# Side-chain replacements in a minibinder against a Rhodobacterales phosphatase-domain protein

The target is a tyrosine-specific protein phosphatase domain-containing protein from Rhodobacterales. Its site spans helices and adjoining loops, mixing hydrophobic and charged side chains.

Target sequence: MFSISWIPIEKKNLLGVSQFPGKNLNNFFDLTLFAKDLEIINKQKIKLIVSLLPDIELNKLGFDDFIWSKEEIEYIKFPIDDFGVPSNNKFDELKELISTIKKNLILSNPVLIHCNGGKGRSGMIAALVLKAMKEKDTIKKVRENVVGAIETEEQETFVENWI

Starting binder, 87 residues: LSSGGNYTEADYRQLAAQFLRDFRRMTEQQRNDYAELIEPAGSSLDRNLAAAREFLSRFPDLAANPEFVDRLVRFIEAQAQRWAEAQ

Structure prediction before any mutation:
């Protein structure tokens, strides 16, 4: 069942993490379920959605991301392989992504980050955003708010070493 | 209800966008009944077309709109084709 896990920053619930919206019990995209999950997203007044899914995973889900172009929500793709970390050649793009998310949070615009399960990759990126916001103990804070977040030692080490 | 169409990617995109608009215009009860009855992914086309007939029988205002009925049938067919191609 789709739900948004909020990670509070200065007592504000602006940074959200979720599973893939519209994913059914067979791990496949269902447009009807997407429409219902989108009602939840719109009710929270989310202004930015960040998808961490590579195109190969989106294709396996049966999802065509053109559907986001029909919404009044900004959509940014930053693909990360499942159980992986950002590639070295994408660090400048990652810095830009984090900066864009931070700008939205400062303006009190809610942001939603998702991967497939809303735990490993999404938790890692959320922890990086918390570091940019000068939060302490970021991995711990993400895990307290997102059960099972940050699924691998490689993801933990990436967060710890990110400047 | 079946049109027997063969849908391109462009056809699917147009039908999917229109489905979202139609779904938003539904009442809460219509949306809930639609989601309960029609499962485009993981169910046969024939089952979902029969479910669409049941849905329309519950909501005569929607059934009386032939453009909506046509869009609904075509979307169900396009989604079933997309599911089958992904298997």

All structures and binding effects here were computed, not observed. Each trial made replacements in the incumbent, the best binder so far.

## Trial 1: R24F and R31E

Binder Arg24 (helix 1) and Arg31 (helix 2) formed salt bridges with target Glu71 and Glu39, respectively. Following R24F and R31E, the binder was predicted to bind far less tightly. No reliable pose emerged. Both bridging charges were gone, and the new glutamate may have repelled target Glu39.

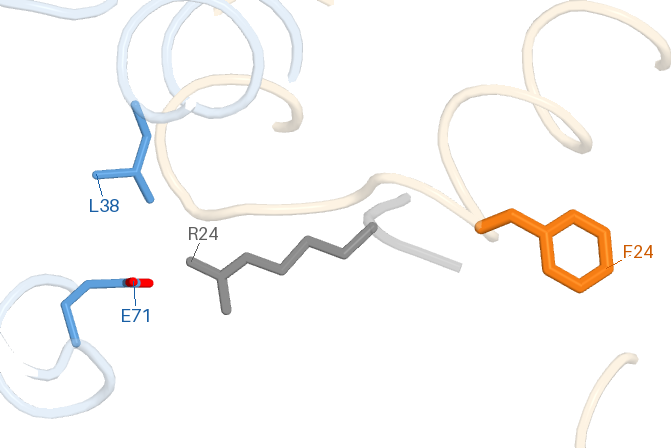
R24F overlaid on the incumbent's pose near target Leu38 and Glu71, with the old side chain gray, the new one orange and target residues blue. Dashes in these pictures mark polar contacts in a single prediction; the discussion ignores those that don't recur across predictions.

## Trial 2: A16G and Y34L

Binder Ala16 (helix 1) grazed target Leu31, Phe66 and Ile67, while Tyr34 (helix 2) rested against target Thr32. Introducing A16G and Y34L lowered predicted affinity and left the pose uncertain. Glycine may have loosened the helix, and leucine lacks tyrosine's broad ring.

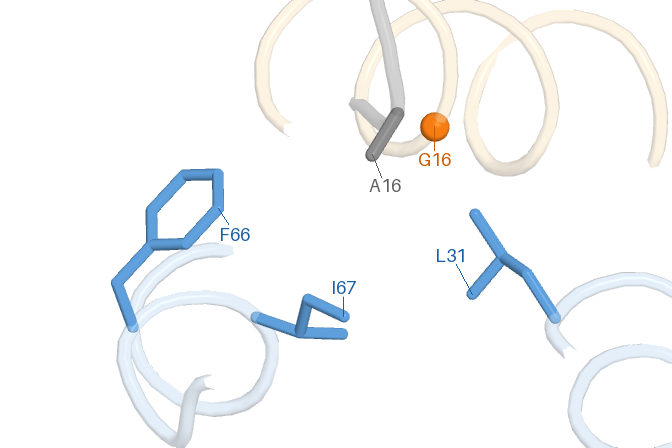
A16G with target Leu31, Phe66 and Ile67.

## Trial 3: A16I, N32K and Y34R

Besides Ala16 and Tyr34, this trial changed binder Asn32 (helix 2), which brushed target Lys36. Together, the replacements greatly weakened modelled binding, with no dependable pose. Isoleucine may have crowded alanine's niche, and both new positive charges could have been unwelcome near the target's lysine.

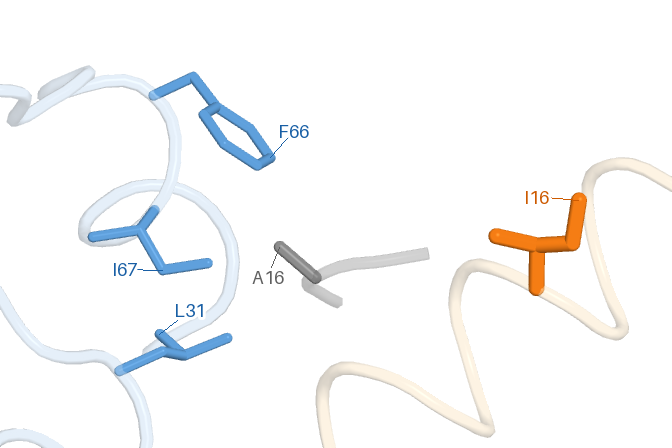
A16I overlaid on the incumbent's pose near target Leu31, Phe66 and Ile67.

## Trial 4: F19Q and A35S

Binder Phe19 (helix 1) lay against target Leu31 and Thr32, and Ala35 (helix 2) lightly contacted target Thr32 and Lys36. After F19Q and A35S, the binder was expected to bind less tightly. Its placement was unresolved, but two polar replacements plausibly made a poorer cover for the target's nonpolar surface.

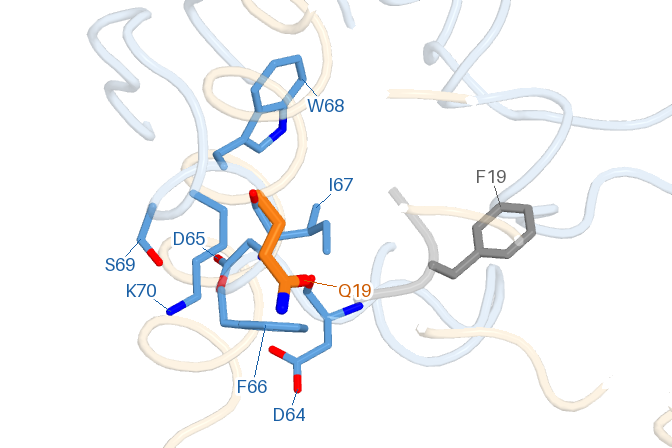
F19Q overlaid on the incumbent's pose, with target residues Asp64 through Lys70.

## Trial 5: R13W, F23W and Y34R

Binder Arg13 (helix 1) paired with target Asp64 and leaned on target Phe66. Phe23, on the same helix, covered target Thr32, Ala35 and Lys36, while Tyr34 also met that threonine. Introducing these replacements sharply lowered predicted affinity. No trustworthy pose remained. Possible causes included the lost salt bridge, extra bulk at 23 and a charge replacing the ring at 34.

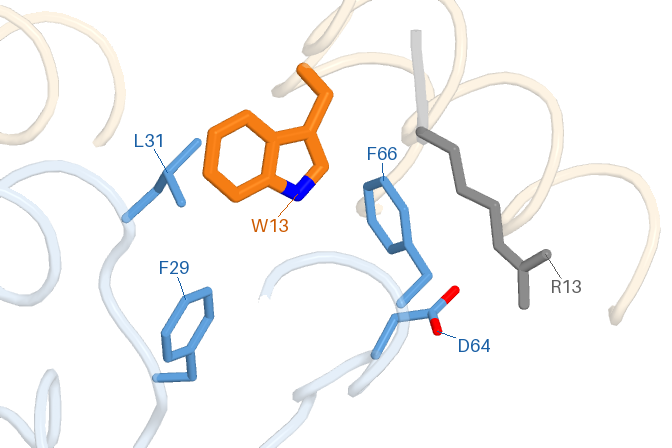
R13W overlaid on the incumbent's pose near target Phe29, Leu31, Asp64 and Phe66.

## Trial 6: R13N, F23Y and R31H

Binder Arg13 and Arg31 bridged to target Asp64 and Glu39, with Phe23 against the target's helix. This combination greatly weakened computed binding and left the pose in doubt. Asparagine and histidine lack arginine's reach and dependable charge, which may have mattered more than the added hydroxyl at 23.

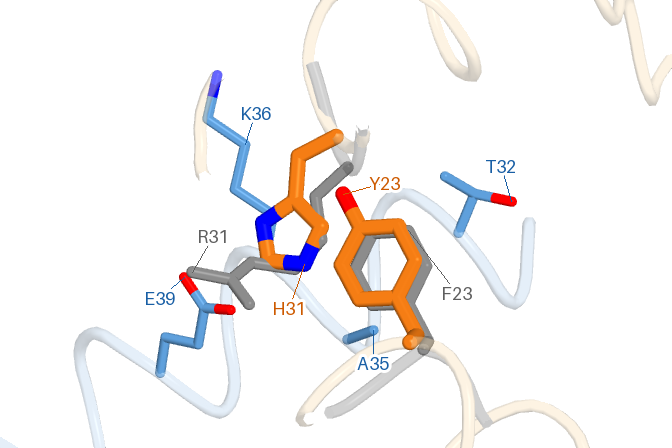
F23Y and R31H with target Thr32, Ala35, Lys36 and Glu39.

## Trial 7: R13F, F19Q and R31N

The same two binder arginines were replaced, along with Phe19, the ring against target Leu31 and Thr32. The resulting binder was predicted to bind far less tightly. It had no settled placement, probably because two charge pairs and a hydrophobic contact were removed at once.

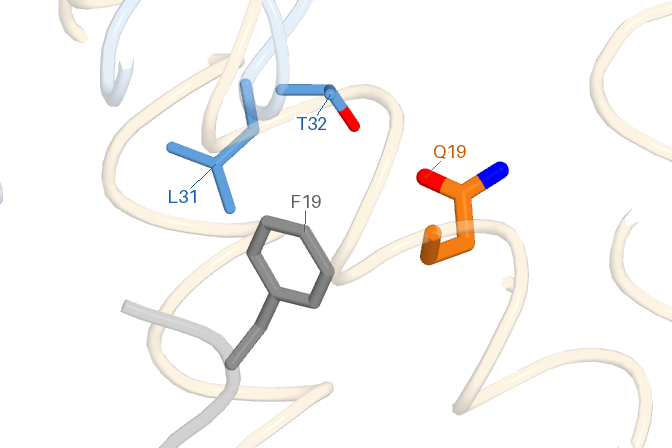
F19Q overlaid on the incumbent's pose near target Leu31 and Thr32.

## Trial 8: R24A, Y34L and W83R

Binder Arg24 paired with target Glu71, Tyr34 met target Thr32, and Trp83 (helix 5) lay against target loop residue Phe28. Introducing the replacements lowered predicted affinity. With no reliable pose, the cause was unclear, though a salt bridge and two aromatic surfaces had been given up.

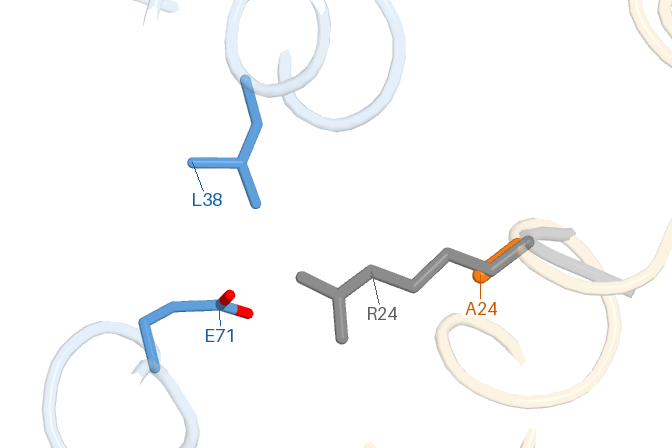
R24A overlaid on the incumbent's pose near target Leu38 and Glu71.

## Trial 9: R13Y and A17M

Binder Arg13 engaged target Asp64 and Phe66, and Ala17, one turn along, skimmed target Lys70. The pair greatly weakened modelled binding, leaving the pose undetermined. Like the other replacements at 13, tyrosine could not supply a positive charge for the aspartate, and methionine may have added crowding.

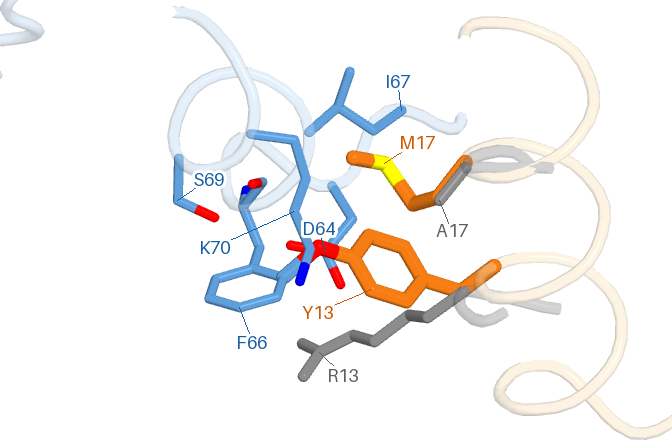
R13Y and A17M with target Asp64, Phe66, Ile67, Ser69 and Lys70.

## Trial 10: N32D, D70S and F75L

Binder Asn32 brushed target Lys36. On helix 5, Asp70 had no lasting target contact and Phe75 touched target Leu31. Following these replacements, the binder was predicted to bind far more tightly. It became the incumbent, carrying all three forward.

Binder Asp32 formed a salt bridge with target Lys36, Leu75 kept the contact with target Leu31, and Ser70 stayed off the interface. Elsewhere, binder Ala16 settled against target Leu31, while Ala86 lost contact with target Phe28. The new charge pair was a plausible contributor, consistent with lysine at 32 appearing in a poorer variant, but no replacement was tested alone.

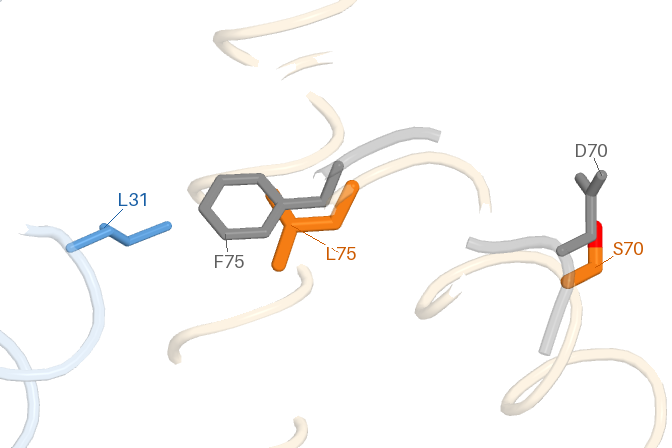
F75L and D70S, with target Leu31.

## Trial 11: R24S and Y34N

Binder Arg24 bridged to target Glu71, and Tyr34 rested on target Thr32. Introducing R24S and Y34N sharply lowered predicted affinity, and no credible pose resulted. These short polar side chains probably supplied neither the charge nor the broad surface that earlier replacements here had also removed.

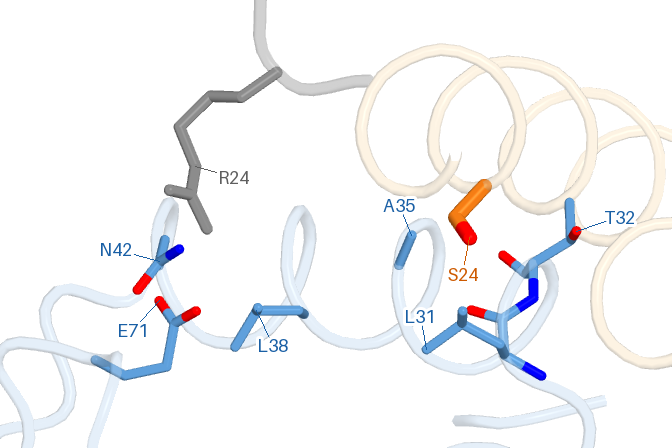
R24S overlaid on the incumbent's pose near target Leu31, Thr32, Ala35, Leu38, Asn42 and Glu71.

## Trial 12: R13M and F19M

Binder Arg13 contacted target Asp64 and Phe66, while Phe19 covered target Leu31 and Thr32. The two methionines greatly weakened computed binding and left the placement uncertain. Nonpolar length alone apparently could not stand in for arginine's charge, phenylalanine's ring, or both.

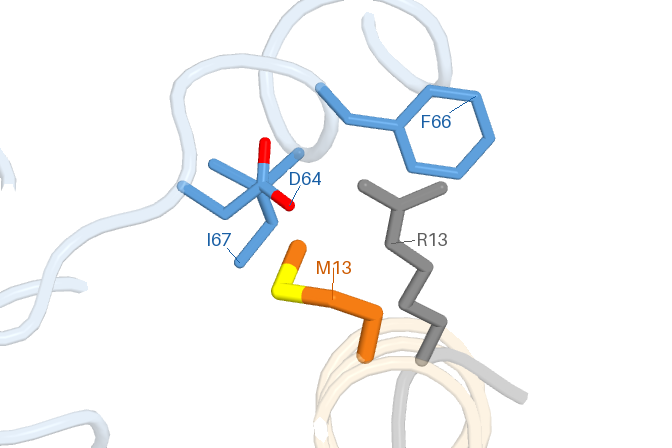
R13M with target Asp64, Phe66 and Ile67.

## Trial 13: D11E and S44D

Neither binder Asp11 (helix 1) nor Ser44 (a loop) touched the target consistently. Following D11E and S44D, the binder was expected to bind far more tightly. It became the incumbent, with both retained.

The new residues also made no lasting target contact. However, binder Ser43 gained a hydrogen bond to target Asn24, Ala16 met target Phe66, and Asp32 came near the like-charged target Glu39. Binder Leu20 lost contact with target Phe34 and Ile67, as did Pro40 with target Asp30. These shifts did not clearly explain the gain. Glutamate's greater helix propensity or a reshaped loop may have helped indirectly.

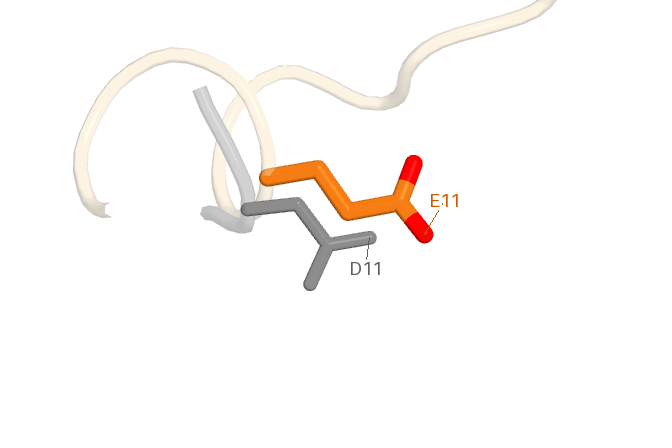
D11E, with no target residue close enough to be drawn.

## Trial 14: F19I, I38R and Q79I

Binder Phe19 lay against target Leu31 and Thr32, and Ile38 (helix 2) grazed target Asp30, Thr32 and Leu33. Gln79 (helix 5) hydrogen-bonded to the backbone of target Leu31. Introducing the replacements lowered predicted affinity substantially, with no dependable pose. Isoleucine could reproduce neither the ring nor the hydrogen bond, and arginine may have been too long for position 38.

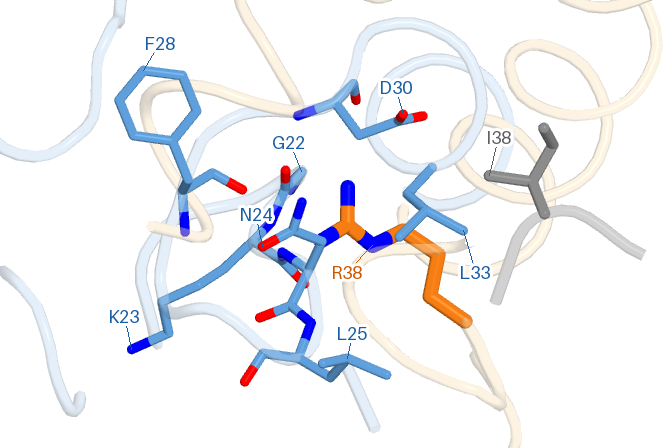
I38R overlaid on the incumbent's pose near target Asn24, Leu25, Phe28, Asp30 and Leu33.

## Trial 15: G42F, R82T and W83L

Binder loop residue Gly42 skimmed target Asn24, Leu25 and Asn26. On helix 5, Arg82 hydrogen-bonded to the backbone of target Gly62, and Trp83 lay against target Asn26 and Phe28. These replacements greatly weakened modelled binding, leaving the pose unresolved. Phenylalanine may have strained the loop, while threonine lacked arginine's reach and leucine lacked tryptophan's flat surface.

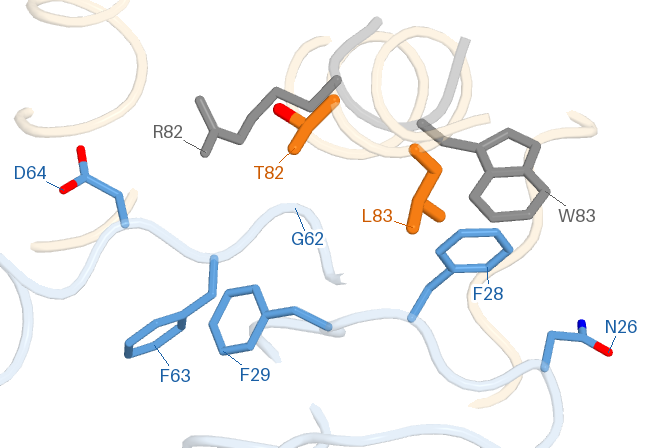
R82T and W83L with target Asn26, Phe28, Phe29, Gly62, Phe63 and Asp64.

## The final design

The best design came from trial 13 and carried D11E, N32D, S44D, D70S and F75L. It was predicted to bind far more tightly than the start, with a confidently modelled interface.

Final sequence: LSSGGNYTEAEYRQLAAQFLRDFRRMTEQQRDDYAELIEPAGSDLDRNLAAAREFLSRFPDLAANPEFVSRLVRLIEAQAQRWAEAQ

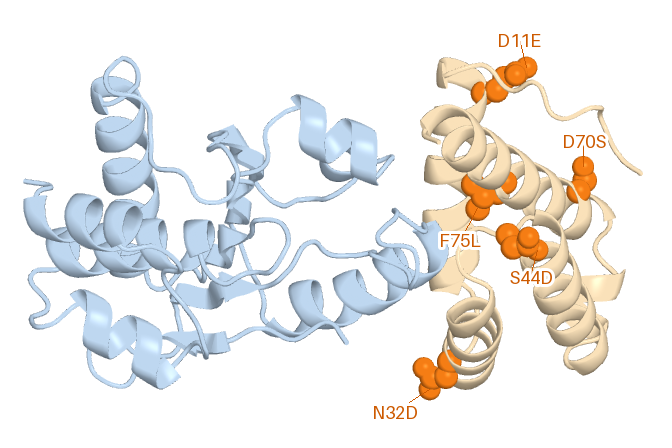
The final complex, with the target pale blue, the binder pale orange and side chains differing from the start as orange spheres.

## What this target wants

Replacements always came in groups, so individual preferences remain inferences. The predictions favored complementary charges: binder arginines at 13, 24 and 31 for target Asp64, Glu71 and Glu39, and aspartate at 32 for target Lys36.

Around target Leu31, Thr32 and Ala35, they favored a largely nonpolar face of binder Phe19, Leu20, Phe23 and Tyr34, with leucine accommodated at 75 and small alanines at 16, 17 and 35. Along the target's loops, they favored binder Trp83 against Phe28, plus hydrogen bonds from binder Ser43 and Arg82. Binder Gln79 added another to the target's helix backbone.

The changes to avoid, by these predictions, were removing the bridging arginines, replacing the rings at 19, 23, 34 or 83, and putting bulk where alanine or glycine sat close to the target.